Biochemist: The site on this bacterial Hpt domain-containing protein mixes greasy and charged side chains across its helices. How does a 74-residue minibinder cover such a surface and pay for stripping water from its polar groups?

Target: MAYDPGTLEAALSAAVGSDLALIAELRRAFMESAERQLDLLSRARCDANWTMAALKLKGLCASFGVNSVMDLADEALESAPGDPVILRRIRDAIALVEGETRD

Starting binder: PEEEISQILVLTKMLRALVGFKPEDPDHRKKLIRIARKGIKSAKKNGKLAKAKSDKAKLKDIKKQLEGLLKEIS

Computed backbone of the complex, before any changes:
Amino acid sequence: MAYDPGTLEAALSAAVGSDLALIAELRRAFMESAERQLDLLSRARCDANWTMAALKLKGLCASFGVNSVMDLADEALESAPGDPVILRRIRDAIALVEGETRD
Amino acid sequence: PEEEISQILVLTKMLRALVGFKPEDPDHRKKLIRIARKGIKSAKKNGKLAKAKSDKAKLKDIKKQLEGLLKEIS
């Protein structure tokens, strides 16, 4: 699984052009939403809630072109609810996206 | 006109995803409202300028989607 640090920025530019303030606001909204969705995924107690949370995370990442987290959300759909390994991998991938966009 | 349609479509896709999570930060919500209104204005203007019926139909549909998202954000 590979993260392409230019993919999120390209998608943001495609959505709002060169307006750096709007790009930053959309990036912040994406990061906040992804972190909240990971929290909901980690708190899911049943298959239905786990599946819903994983699908929502997948859709969010697909919309913003963040393929690394999108692929992990796909793997979560095949995992048992609460699987600590996939949750850790998703957390690390989201943190990597945040750290890469700060540069 | 194809470039403008593509830009508004990408924005609509992103906004739809974000609305489903309802950002907790009021300042971010206000920015999303502003962005949605910009998209609506762009879709309206480009719809009036578009010559092809298919382009007009696409822009009308996009405008409708953005108006719905704006209501959900507001």

Structural biologist: We can compare binder edits one by one, each against the current lead. All structures and binding outcomes here are computed, not measured.

Biochemist: Would L18K likely compromise the binder's hold?

Structural biologist: Yes, likely severely, so the start remains the current lead. L18, on the binder's first helix, rests against target A29, L60 and F64. With lysine, no reliable bound arrangement emerges, presumably because burying a charge in that nonpolar patch is costly.

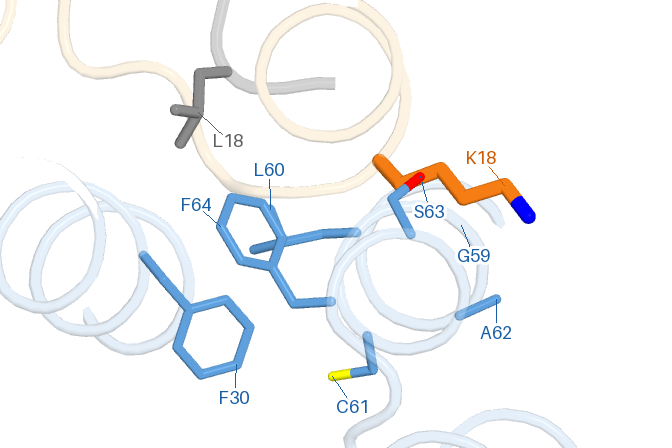
L18K laid onto the earlier pose near target L60 and F64, with the old side chain gray, the new one orange and target residues blue. Only one of the repeated predictions is pictured each time, with dashes for its possible hydrogen bonds; a bond that most other predictions lack is treated as absent in the text.

Biochemist: What happens to binding when the binder carries L32I?

Structural biologist: It probably improves greatly, and this design becomes the current lead. Neither side chain, on the second helix, steadily touches the target. Elsewhere, binder L11 gains target V16, binder M14 gains target L26, and binder H28 hydrogen-bonds to target E32, while binder Q7 loosens from target A15. Isoleucine's branching may act indirectly, adjusting how the helices sit.

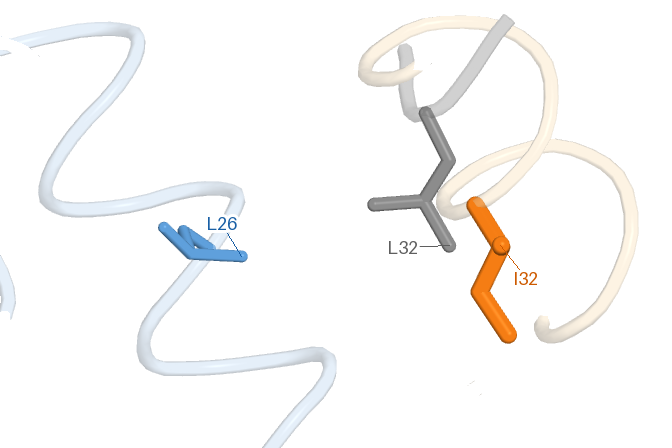
L32I with target L26.

Biochemist: How would you characterise Q7N?

Structural biologist: Unfavourable: predicted binding suffers. On the first helix, glutamine skims target A14 through G17, whereas the shorter asparagine settles on A14. Binder F21 also gains target S33, so the contacts don't readily explain the decline.

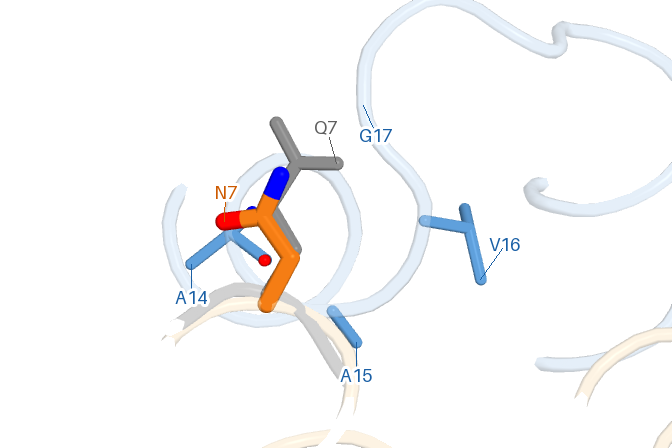
Q7N with target A14 through G17.

Biochemist: Would D25S likely weaken the hold?

Structural biologist: Unlikely; it probably stays about the same, and D25 is kept. This loop aspartate only grazes target R36, and serine makes no lasting contact. Binder H28 trades its hydrogen bond to target E32 for one to the backbone of target A29, perhaps an even exchange.

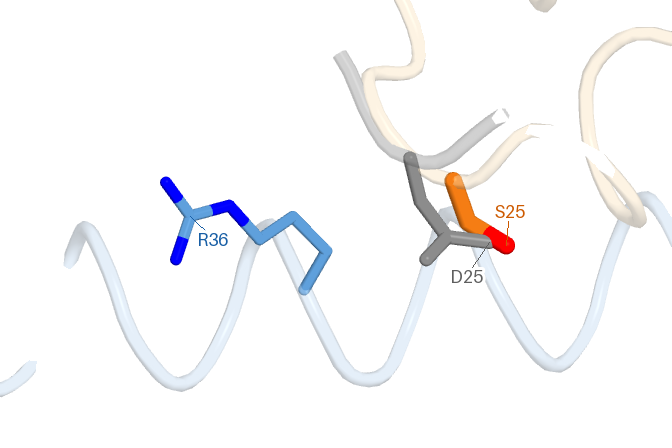
D25S with target R36.

Biochemist: What happens with K13V?

Structural biologist: Binding probably stays level, and K13 remains. The first-helix lysine lies against target S63, which valine scarcely reaches, suggesting that this contact contributes little.

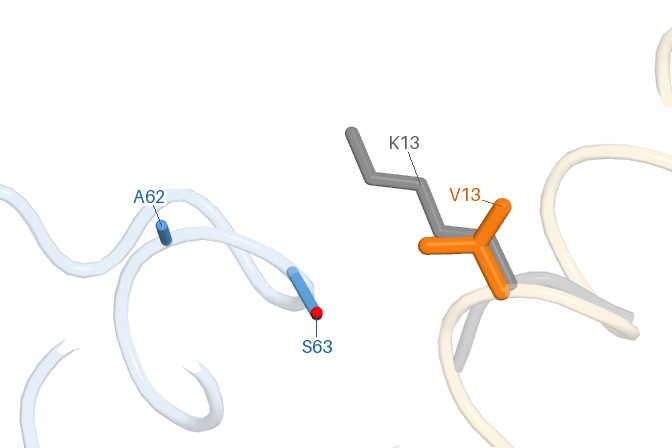
K13V with target A62 and S63.

Biochemist: Characterise the effect of I35H.

Structural biologist: Strongly unfavourable: predicted binding suffers badly. On the second helix, I35 covers target L22, E25 and L26. Histidine still touches both leucines and hydrogen-bonds to E25, but the contacts that arrived with L32I disappear. A polar ring seems to seat poorly here.

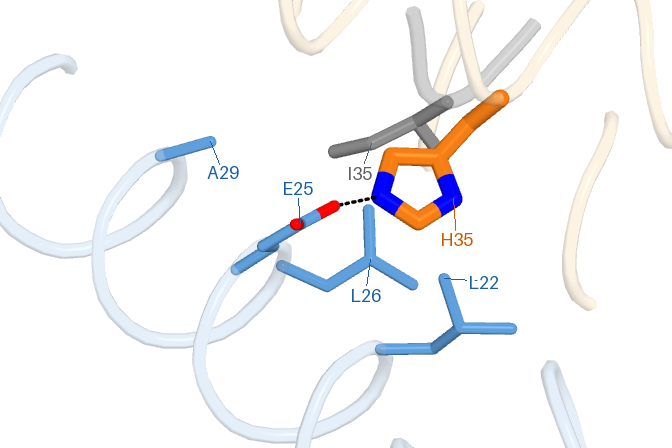
I35H with target L22, E25 and L26.

Biochemist: Would K31R likely compromise the hold?

Structural biologist: Unlikely; it probably tightens, and the edit joins the current lead. The second-helix lysine forms a salt bridge with target E32. Arginine keeps it, adds one to target E25, and lies along target E25, R28 and A29. Its broad charged group apparently gains enough to offset the like charge of nearby R28.

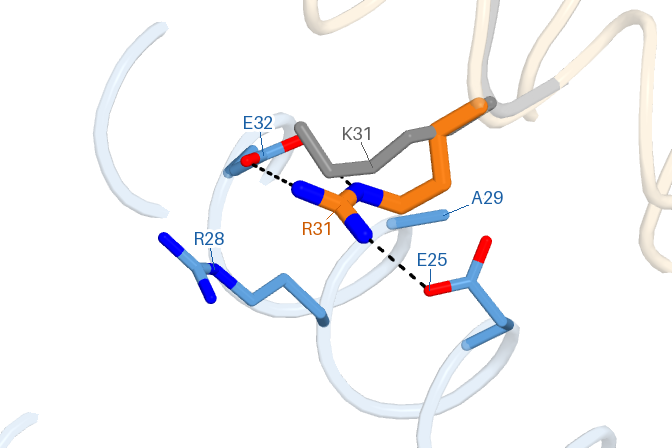
K31R with target E25, R28, A29 and E32.

Biochemist: What happens when the binder carries R31S?

Structural biologist: Binding probably deteriorates sharply. Serine touches and hydrogen-bonds to target E25, but gives up the salt bridges and the packing against target R28 and A29. A small neutral group seems a poor substitute.

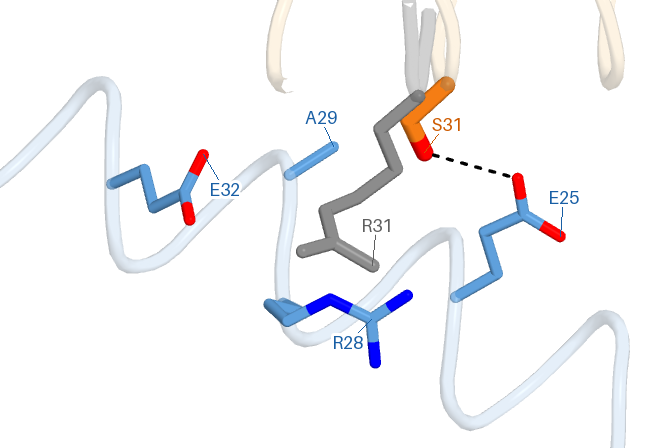
R31S with target E25, R28, A29 and E32.

Biochemist: How would you describe R31Y?

Structural biologist: Very unfavourable: modelled binding falls far below the current lead. Tyrosine merely brushes target R28, the salt bridges vanish, and binder H28 leaves target A29. Bulk alone apparently cannot replace arginine.

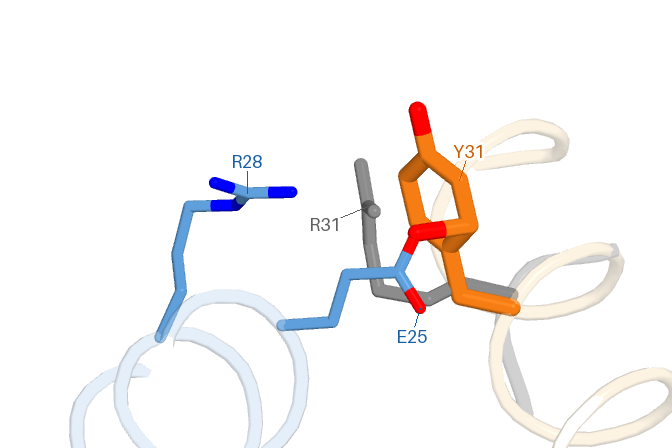
R31Y near target E25 and R28, with the old binder laid onto the new pose.

Biochemist: Would R31M likely loosen the hold?

Structural biologist: Yes, likely, so R31 stays. Methionine preserves the packing along target E25, R28 and A29 but cannot form salt bridges. The setback is smaller than with serine or tyrosine, suggesting that packing and charge both matter.

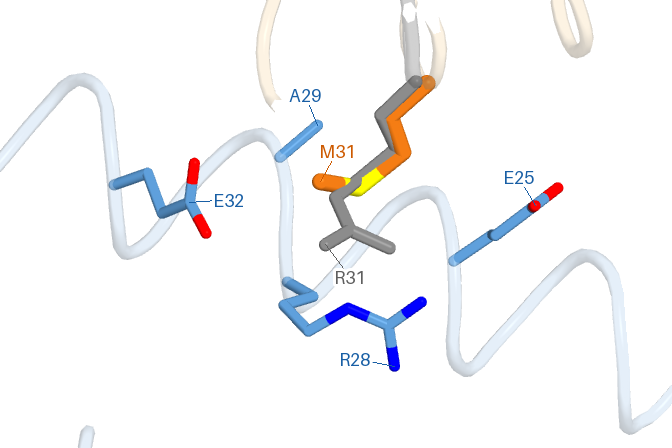
R31M with target E25, R28, A29 and E32.

Biochemist: What does F21L do to binding?

Structural biologist: It probably improves it, and this design becomes the current lead. At this first-helix position, both residues contact target Q37, K56 and L60. Leucine may fit more comfortably than the rigid ring, though the unchanged partners leave the reason open.

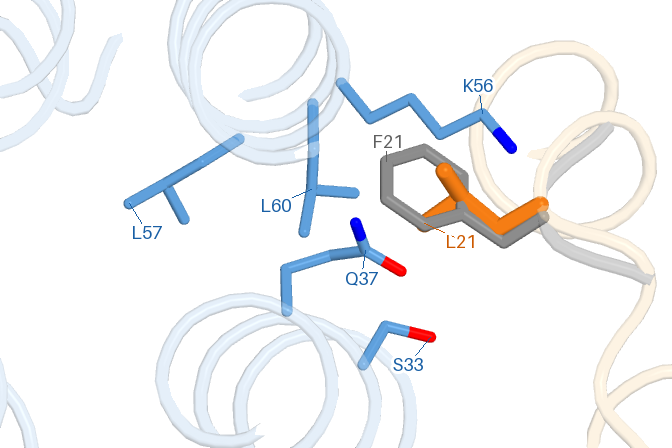
F21L with target Q37, K56 and L60.

Biochemist: Characterise the effect of I32H.

Structural biologist: Unfavourable: expected binding suffers greatly. Isoleucine hardly meets target A29, while histidine hydrogen-bonds to target S33. Binder K38 gains a salt bridge to target E25, but binder L11 and M14 lose target L26, and binder V10 loses target A14. The polar gains seem not to repay the lost nonpolar packing.

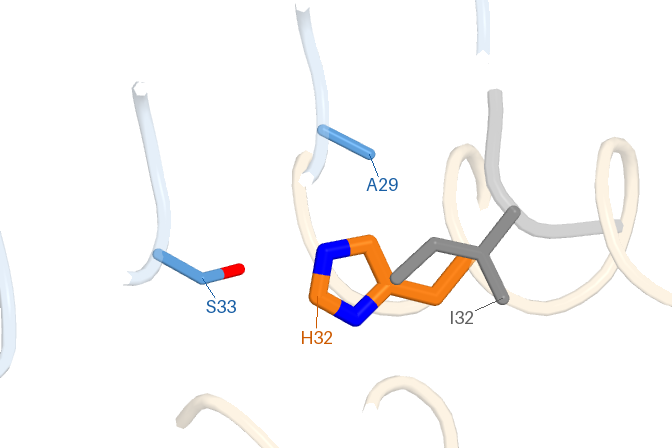
I32H with target A29 and S33.

Biochemist: Would I35R likely compromise the hold?

Structural biologist: Yes, likely by a wide margin. Arginine forms a salt bridge with target E25, but binder R31 loses its own. Position 35 also lets go of target L26, and binder L11 loses target V16 and L26. As with histidine, a polar side chain appears to unsettle the surrounding fit.

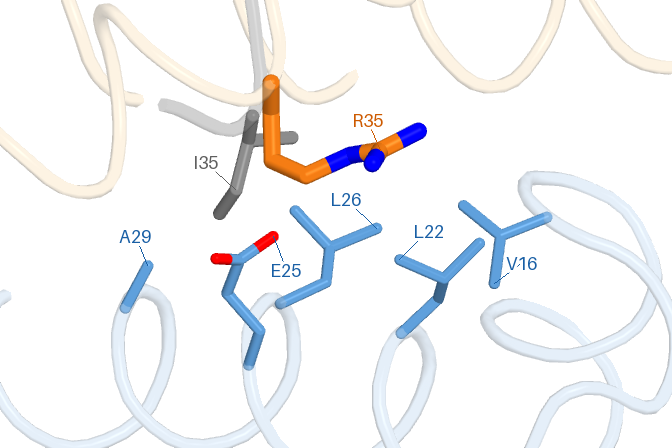
I35R with target V16, L22, E25 and L26.

Biochemist: What happens with K38F?

Structural biologist: Binding probably stays level, so K38 is retained. This second-helix lysine leans on target L22. Phenylalanine reaches target V16 as well, but binder I35 loses target L22, which may cancel the gain.

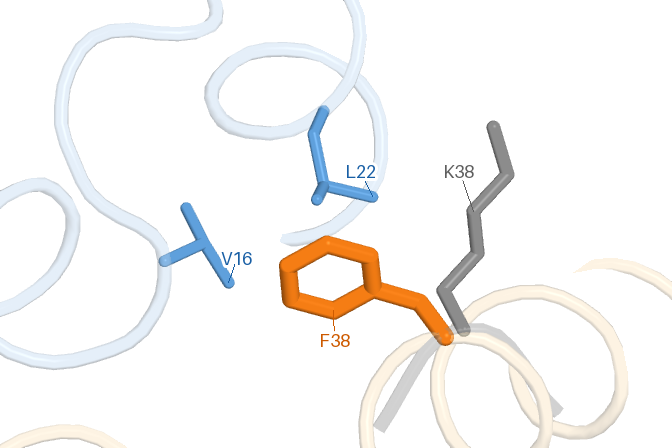
K38F with target V16 and L22.

Biochemist: How would you characterise Q7K?

Structural biologist: Neutral: predicted binding is essentially unaltered, and Q7 stays. Like glutamine, lysine only skirts target A14, A15 and G17. Binder V10 loses target A14 and binder L11 loses target A15, apparently at little cost.

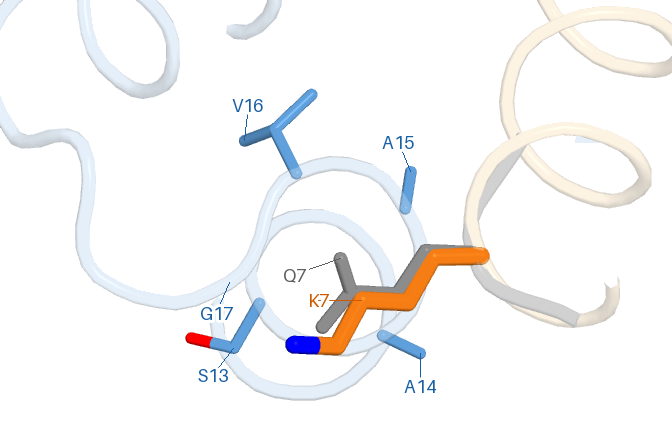
Q7K with target S13 through G17.

Biochemist: Would V10F likely weaken the hold?

Structural biologist: Unlikely; it probably stays much the same, and V10 is kept. From the first helix, valine meets target A14 and A15, and phenylalanine adds target A11. These alanines may offer too shallow a surface to reward a ring.

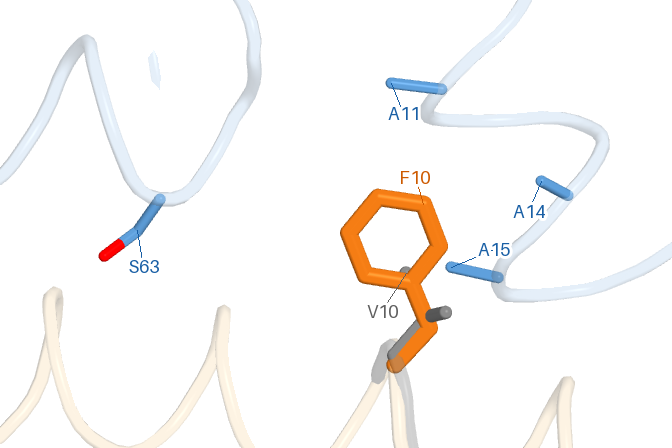
V10F with target A11, A14 and A15.

Biochemist: What happens when the binder carries M14N?

Structural biologist: Binding probably stays level, leaving the current lead unchanged. The first-helix methionine touches target A11, A15, L26 and F64. Asparagine keeps only F64 but hydrogen-bonds to target S63, which may compensate.

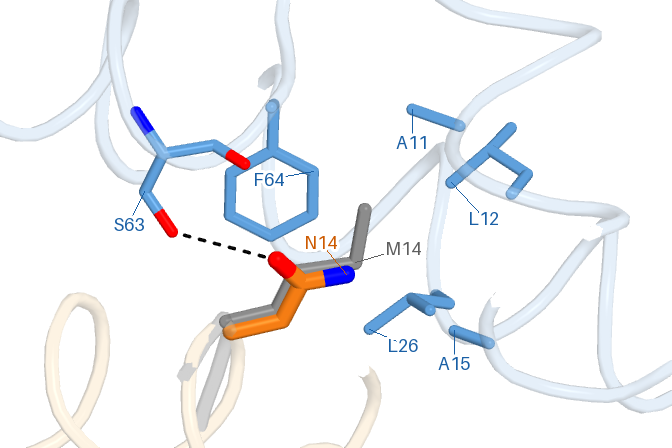
M14N with target A11, A15, L26, S63 and F64.

Biochemist: Which design comes out best overall?

Structural biologist: The one carrying L32I, K31R and F21L, which is predicted to bind far better than the start.

Final binder: PEEEISQILVLTKMLRALVGLKPEDPDHRKRIIRIARKGIKSAKKNGKLAKAKSDKAKLKDIKKQLEGLLKEIS

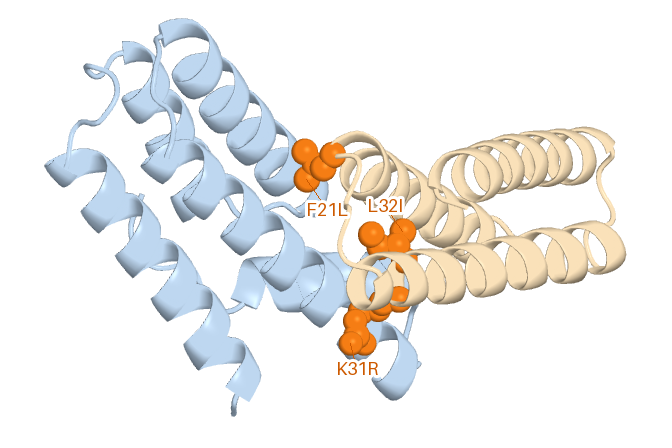
The final complex, with the target pale blue, the binder pale orange and the side chains from F21L, K31R and L32I as orange spheres.

Biochemist: So what does this target want from a binder?

Structural biologist: The predictions favour a nonpolar face bordered by positive charge. On the first helix, they favour leucine at 18 against target A29 and F64, and leucine over phenylalanine at 21 beside target L60. On the second, they favour isoleucine at 35 against target L22 and L26, and isoleucine at 32, seemingly for indirect support. Position 31 does best with arginine, which combines packing with a salt bridge to target E25.

Binder positions 10, 13, 14, 25 and 38 tolerate the edits tried without clear gain, and 7 accepts lysine but fares worse with asparagine. The predictions argue against lysine at 18, neutral replacements at 31, and polar side chains at 32 or 35, even when these add a hydrogen bond or salt bridge.